Client: The target is a chemoreceptor zinc-binding protein from Pseudomonadota, possibly one domain of a longer chain: MSAFFFQRINDHIQYLNRLQRALDKAEDFTCSTCHECKLGIWFDQEGKDEVTACGMDPQALAEPHTAFHDACFRALECRHAGDAAGERAAITEMYKHSNTLINLLMELDKAGQAKK
The starting binder is a nanobody: QVQLVESGGGSVQAGGSLRLSCAASGYTDSINVMGWFRQAPGKEREGVAALIRSRGTTYYADSVKGRFTVSLDNAKNTVYLQMNSLKPEDTALYYCAALKGLSIHIFSPSSYQYWGQGTQVTVSA

This is the structural model for those sequences.
């Protein structure tokens, strides 16, 4: 149980690192919807029940996760439009939602360990 | 899965026009980008035009700007490429491609998940 939530954190960090590297170096990257990343696939299939079993409303996790992917889309849309200020703002929102998401996953990991 | 079928290719003299169609079928709800690529013999596949469905935004290669127009019929899940003022260098196999997300490089072929079989466009001098 706990190793699974920690793996979700690692999956998200790897996604964020690939995106950051692409933004800095203009390397290729595709921003997915929240349903198509590893965390989202887990959430849609098994994660809602697992989050509930740990005492958390699944929507509390879903909201920052969706907001992260929406901000990723906005950042790339702003980049394509040549809107540098909009891109920077969207990237700031991405990191804000990412931090919220990671903190929630850490809480779930702790709850899962205590419940064992 | 998503299937893409191109049509509308053919032979035309320089200065002429053609309209290509790409019909998408299957699980198309999450398709966000539809693009056109082309490949001439002995050359690498290159991006021609792309449309981002979520914003209605279009992009064009410099070599086709002002001559080609990409558009979308959402009801039919069909993207069109109107090609005007055709030149012999436009001769190529034209491919439709689709992507569920949004790539940082809109004309990178490696970012696209679904591809059609292609339709031939031949422009005579």
Where does the binder sit?

Consultant: On the target's helices around Ala22 and Leu23 and from Asp70 to Ala81, plus the loop from Ala26 to Thr33, with Glu36 and Asp83 nearby. Numbering counts straight along each chain as shown. CDR3 does most of the work. Binder Ile104 sits among target Ala22, Leu23, Phe29 and Leu76, while binder Leu102 packs against Leu76, Glu77 and His80. Several binder serines hydrogen-bond to target Asp28. From CDR2, binder Arg55 forms a salt bridge with target Glu77. Keep in mind that both the structures and the binding outcomes here are computed, from scoring modelled interfaces, and not measured.

Client: Begin in CDR3, at Leu102. Give a verdict on L102N: tighter, looser, or same binding?

Consultant: Looser, by prediction, so the template stays as it is. Leu102 packs on target Leu76, Glu77 and His80, and its backbone pairs with the backbone of Cys31. With Asn102 the model settles on no trustworthy placement, so no new contacts can be read. A likely reason is that a polar side chain gives up the greasy contact Leu102 makes with Leu76.

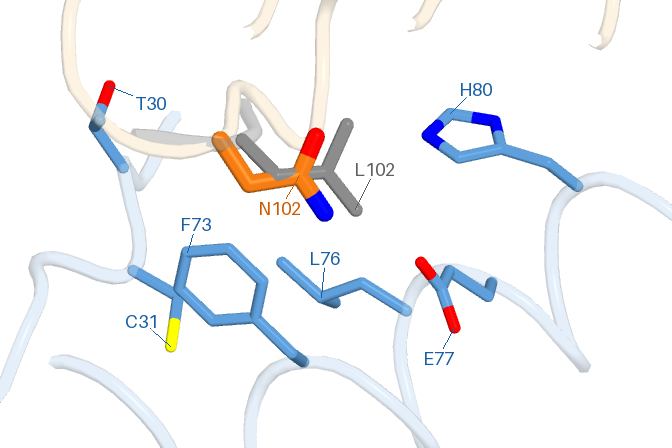
L102N laid onto the earlier design's pose, with the old side chain gray, the new one orange, and target Thr30, Cys31, Phe73, Leu76, Glu77 and His80 blue. In every panel, a dashed line is a polar contact in that particular model; the text goes by what most predictions agree on, which may be fewer bonds.

Client: Further along CDR3, is the S111N mutant predicted to strengthen or weaken binding to the target?

Consultant: Predicted to strengthen it, and S111N joins the template. Ser111 hydrogen-bonds to target Asp28, and Asn111 does the same. Around it, binder Ser108 and Ser110 lose their hydrogen bonds to Asp28, while the backbone of His105 gains one and Ser103 now packs on Thr30. The contacts are traded more than added, so they don't clearly explain the gain.

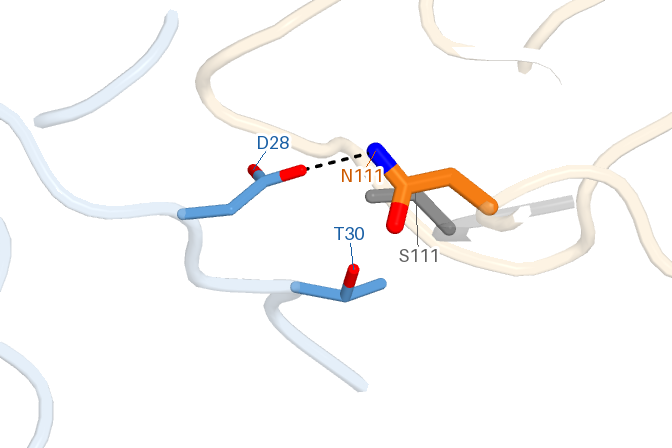
S111N beside target Asp28 and Thr30.

Client: Now a double mutant, L102R with N111V. Rate the pair as positive, negative, or null for affinity.

Consultant: Negative, most likely, and by a wide margin; the template is unchanged. In the template, Leu102 packs on target Phe73, Leu76, Glu77 and His80, and Asn111 hydrogen-bonds to Asp28. Neither Arg102 nor Val111 gets a placement the model can stand behind. Valine's side chain cannot hydrogen-bond to Asp28, and arginine puts a charge where a hydrophobic residue sat, so either mutation could plausibly hurt. The pair doesn't say how much each contributes.

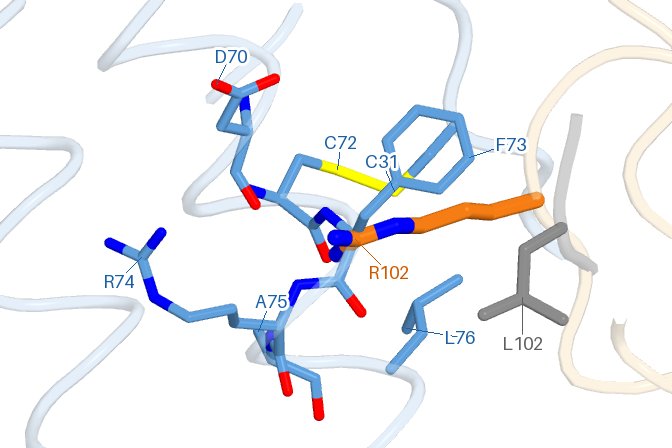
L102R laid onto the earlier design's pose, with target Cys31, Asp70, Cys72, Phe73, Arg74, Ala75 and Leu76.

Client: Over to CDR1. What does N32R do to the binder's affinity for the target?

Consultant: Raises it, according to the prediction, and N32R is carried forward. Asn32 only grazes target Phe73. Arg32 packs against Phe73 and forms a salt bridge with Glu77. The opposite charges probably account for much of the gain. Binder Arg55 stops packing on Glu77 in this model, while binder Tyr59 and Ser103 pick up hydrogen bonds to the backbone of His80 and to Thr30.

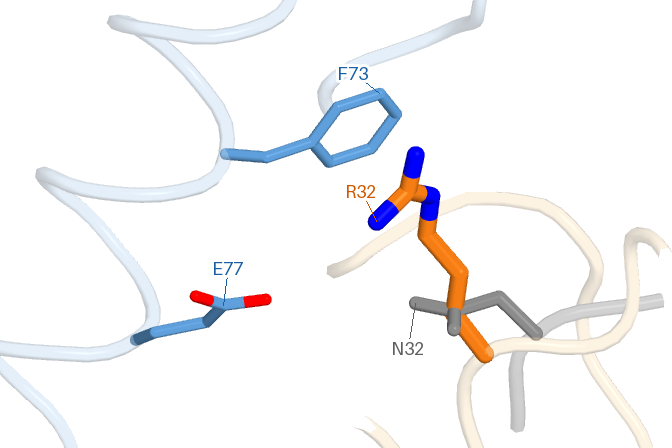
N32R beside target Phe73 and Glu77.

Client: Back to CDR3, at Ile104. Give a verdict on I104L: tighter, looser, or same binding?

Consultant: Same, as far as the prediction can tell, so the template stands. Ile104 packs on target Ala22 and Leu76, with its backbone paired to that of Phe29. Leu104 keeps all of that and also reaches Leu23, Phe29 and Arg79. Against this, binder Leu99 and Ser103 stop packing on Thr30. Leucine and isoleucine are similar in size and equally greasy, which fits the even result.

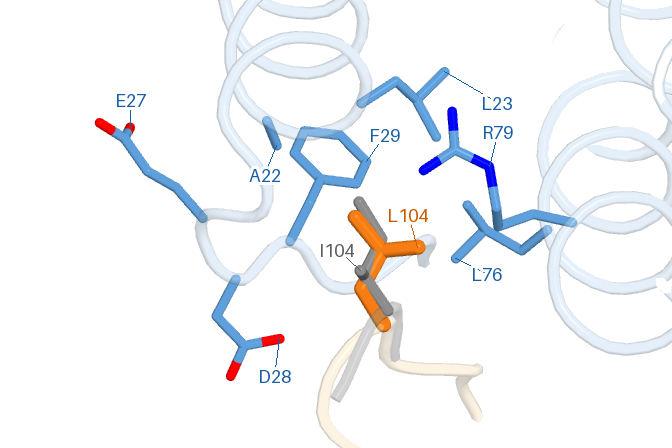
I104L among target Ala22, Leu23, Glu27, Asp28, Phe29, Leu76 and Arg79.

Client: And its neighbour His105: is H105V predicted to strengthen or weaken binding?

Consultant: Neither; predicted binding stays about the same, and the template is kept. The His105 side chain hydrogen-bonds to the backbone of target Ala26, and valine cannot replace that. What remains is the packing on Asp28 and the hydrogen bond from residue 105's own backbone to Asp28. Elsewhere, binder Arg55 gains a salt bridge with Asp83, which may offset the loss.

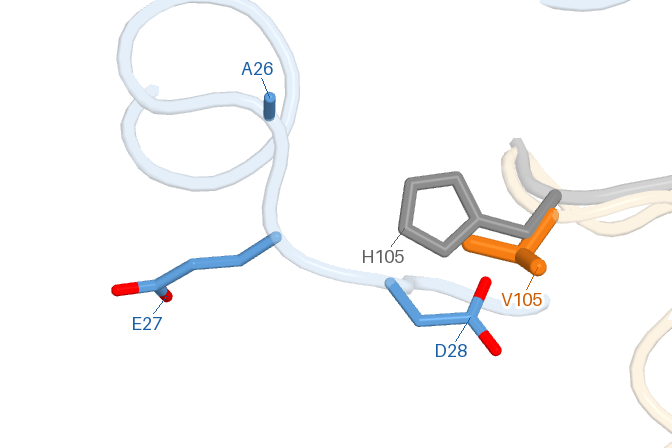
H105V beside target Ala26, Glu27 and Asp28.

Client: Next, R32N in CDR1 together with T57V in CDR2. Rate the pair as positive, negative, or null for affinity.

Consultant: Negative, most likely, and the template stays put. Arg32 gives up its packing on target Phe73 and its salt bridge with Glu77, and Asn32 only brushes Phe73. Thr57 touches His80 and Ala81 lightly, and Val57 has no steady contact. Binder Arg55 takes up a salt bridge with Glu77, but that doesn't rescue the prediction. Losing the charge at position 32 is the likelier cause, though this mutant can't separate the two mutations.

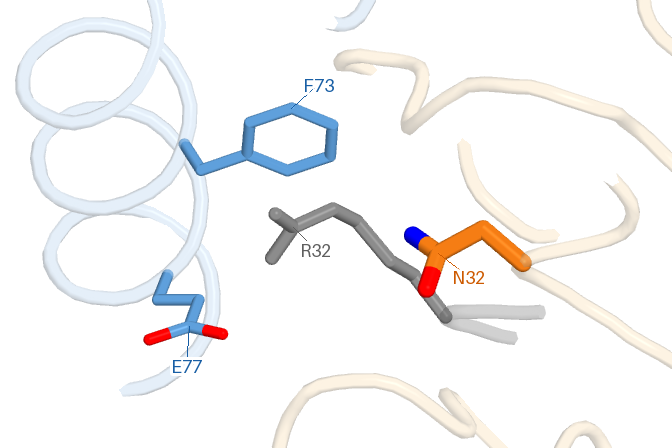
R32N beside target Phe73 and Glu77.

Client: Return to Leu102. What does L102V do to the binder's affinity for the target?

Consultant: Raises it, the model suggests, so L102V enters the template. Val102 keeps the backbone pairing with Cys31 and the packing on target Phe73, Leu76 and Glu77, and drops only His80. Meanwhile binder Arg55 packs on Glu77 and Ala81 and forms a salt bridge with Asp83. A smaller side chain that is still hydrophobic seems to suit this spot, and the new Arg55 contacts may help.

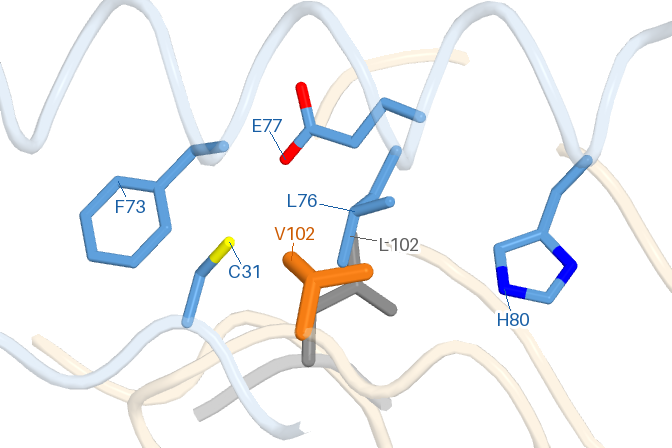
L102V beside target Cys31, Phe73, Leu76, Glu77 and His80.

Client: Another pair: Y59K in CDR2 and S103I in CDR3. Give a verdict: tighter, looser, or same binding?

Consultant: Looser, by prediction, and the template holds. Tyr59 packs on target His80 and hydrogen-bonds to the backbone of His80 and Ala81; Lys59 keeps only the hydrogen bond to His80. Ile103 holds on to what Ser103 has, packing on Thr30 and a hydrogen bond from its own backbone to His80. Binder Arg55 also stops packing on Glu77, and Asn111 loses a hydrogen bond to Thr30. The losses fit a weaker prediction, but neither mutation can be blamed alone.

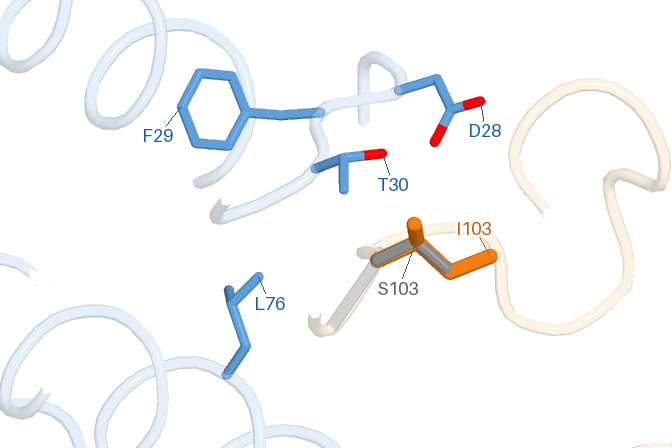
S103I beside target Asp28, Phe29, Thr30 and Leu76.

Client: What about Gly101, also in CDR3? Is G101Y predicted to strengthen or weaken binding?

Consultant: Predicted to weaken it, and severely; the template is untouched. Gly101 has no side chain and lies lightly against target Cys31 and Phe73. For Tyr101 the model offers no reliable placement. The probable reason is size: a large aromatic ring has to go where there was almost nothing.

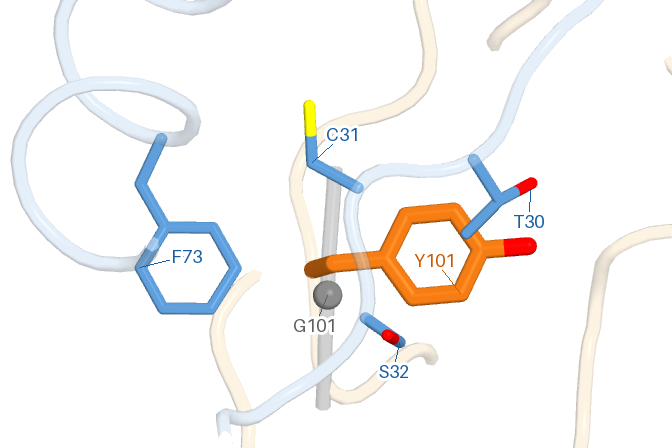
G101Y laid onto the earlier design's pose, with target Thr30, Cys31, Ser32 and Phe73.

Client: Now L99S with I104H, both in CDR3. Rate the pair as positive, negative, or null for affinity.

Consultant: Negative, most likely, and heavily so; the template remains. Leu99 packs on target Thr30. Ile104 packs on Ala22, Glu27 and Leu76 and pairs its backbone with Phe29. Neither Ser99 nor His104 is placed with any confidence. Both mutations swap a hydrophobic side chain for a polar one, a plausible cause, but their shares can't be told apart here.

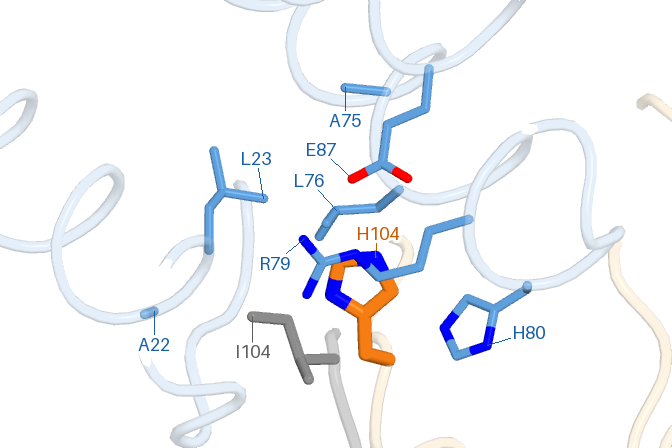
I104H laid onto the earlier design's pose, with target Ala22, Leu23, Ala75, Leu76, Arg79, His80 and Glu87.

Client: Lys100 lies next to Leu99. What does K100R do to the binder's affinity for the target?

Consultant: Nothing meaningful; predicted affinity holds steady, and so does the template. Lys100 sits at the edge, lightly touching target Thr33, Glu36 and Phe73, and Arg100 touches the same three just as lightly. Both side chains are long and positively charged, so a flat result is unsurprising.

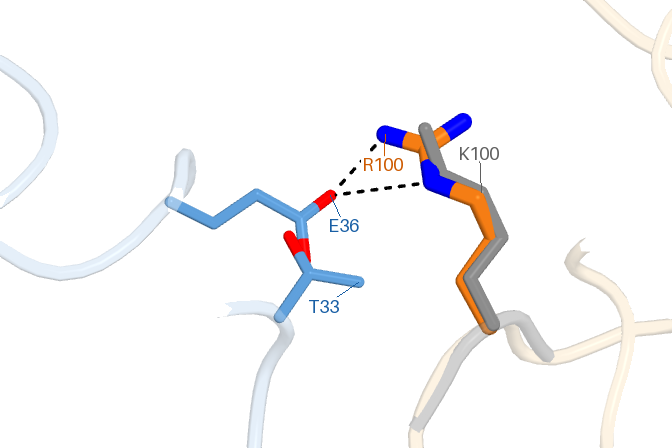
K100R beside target Thr33 and Glu36.

Client: Position 32 again, on its own this time. Give a verdict on R32I: tighter, looser, or same binding?

Consultant: Looser, the prediction says, and the template keeps Arg32. Ile32 merely skims target Phe73, and the salt bridge with Glu77 is gone. Binder Arg55 also loses its salt bridge with Asp83. Ile104 gains packing on Leu23, Asp28 and Phe29, but not enough to compensate. An uncharged side chain can't answer Glu77's negative charge, which is the likely reason.

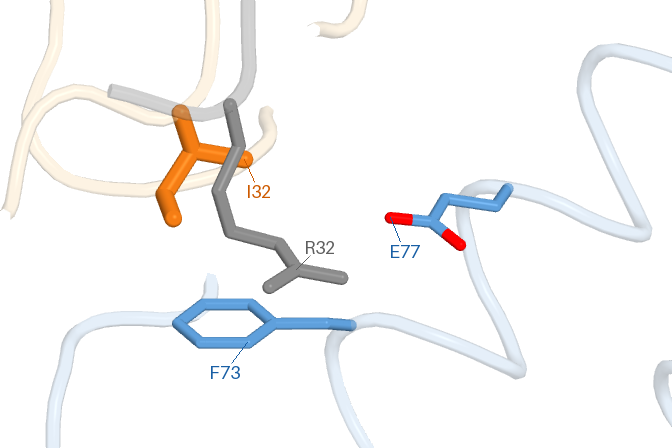
R32I beside target Phe73 and Glu77.

Client: And Ile104 alone: is I104S predicted to strengthen or weaken binding?

Consultant: Predicted to weaken it, by a large amount, so the template stays. Ser104 keeps the backbone pairing with Phe29 and adds a side-chain hydrogen bond to Phe29's backbone. What disappears is the packing on target Ala22, Glu27 and Leu76. The hydrogen bonds apparently can't make up for the lost hydrophobic bulk.

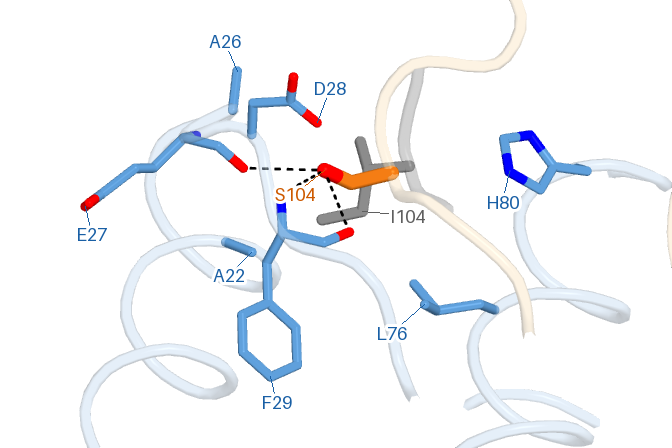
I104S among target Ala22, Ala26, Glu27, Asp28, Phe29, Leu76 and His80.

Client: In CDR2, take I52V with Y59D. Rate the pair as positive, negative, or null for affinity.

Consultant: Positive, most likely, and both mutations enter the template. Val52 packs on target Glu77 and His80 just as Ile52 does. Asp59 has no steady contact, so Tyr59's packing on His80 and its hydrogen bonds to the backbone of His80 and Ala81 are lost. Binder Thr57 now packs on His80. On balance the contacts don't explain the improvement, and the pair doesn't show which mutation matters.

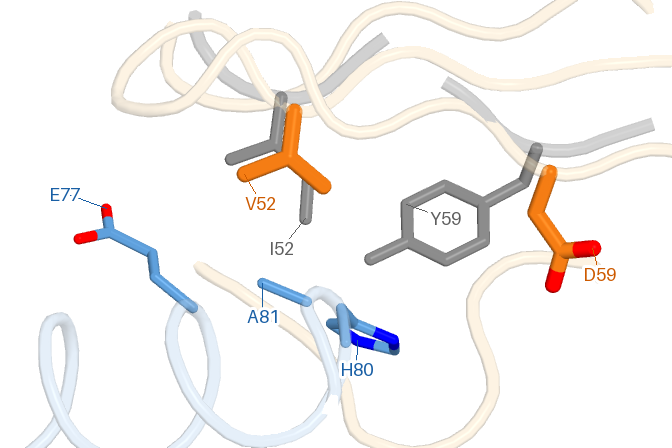
I52V and Y59D beside target Glu77, His80 and Ala81.

Client: Where does that leave the design?

Consultant: This template is the overall best, predicted to bind far better than the starting nanobody, with a confidently modelled interface. It carries N32R, I52V, Y59D, L102V and S111N: QVQLVESGGGSVQAGGSLRLSCAASGYTDSIRVMGWFRQAPGKEREGVAALVRSRGTTDYADSVKGRFTVSLDNAKNTVYLQMNSLKPEDTALYYCAALKGVSIHIFSPSNYQYWGQGTQVTVSA

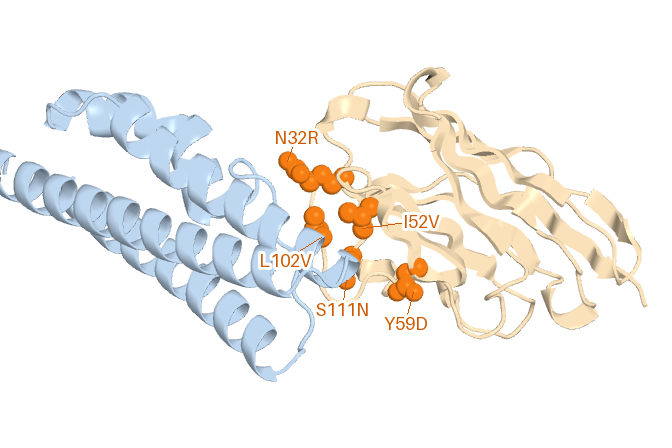
The whole final complex, target pale blue and binder pale orange, with the side chains that differ from the start as orange spheres.

Client: So what does this target want from a binder?

Consultant: The predictions favor a hydrophobic CDR3 tip flanked by positive charge. Position 104 needs a greasy side chain to fill the site by target Ala22 and Leu76: isoleucine and leucine score alike, serine fails badly, and histidine fails in a pair. Position 102 favors a compact hydrophobic residue, with valine ahead of leucine and asparagine worse; arginine also does badly, though only alongside N111V. Position 101 is best left as glycine, since tyrosine there is strongly disfavored.

At position 32, arginine suits target Glu77 and Phe73, and both uncharged replacements score worse. Arg55, never mutated here, ends up in a salt bridge with Asp83, so keeping it looks sensible. Asparagine at 111 is favored over serine and hydrogen-bonds to Asp28 and Thr30 in the final model.

Some positions are forgiving: 100 accepts lysine or arginine, and 105 accepts histidine or valine. Tyr59 seems dispensable, at least when I52V comes with Y59D. The evidence on positions 57, 99 and 103 comes only from paired mutations, so it stays open. Above all, avoid polar replacements at 104 and bulk at 101.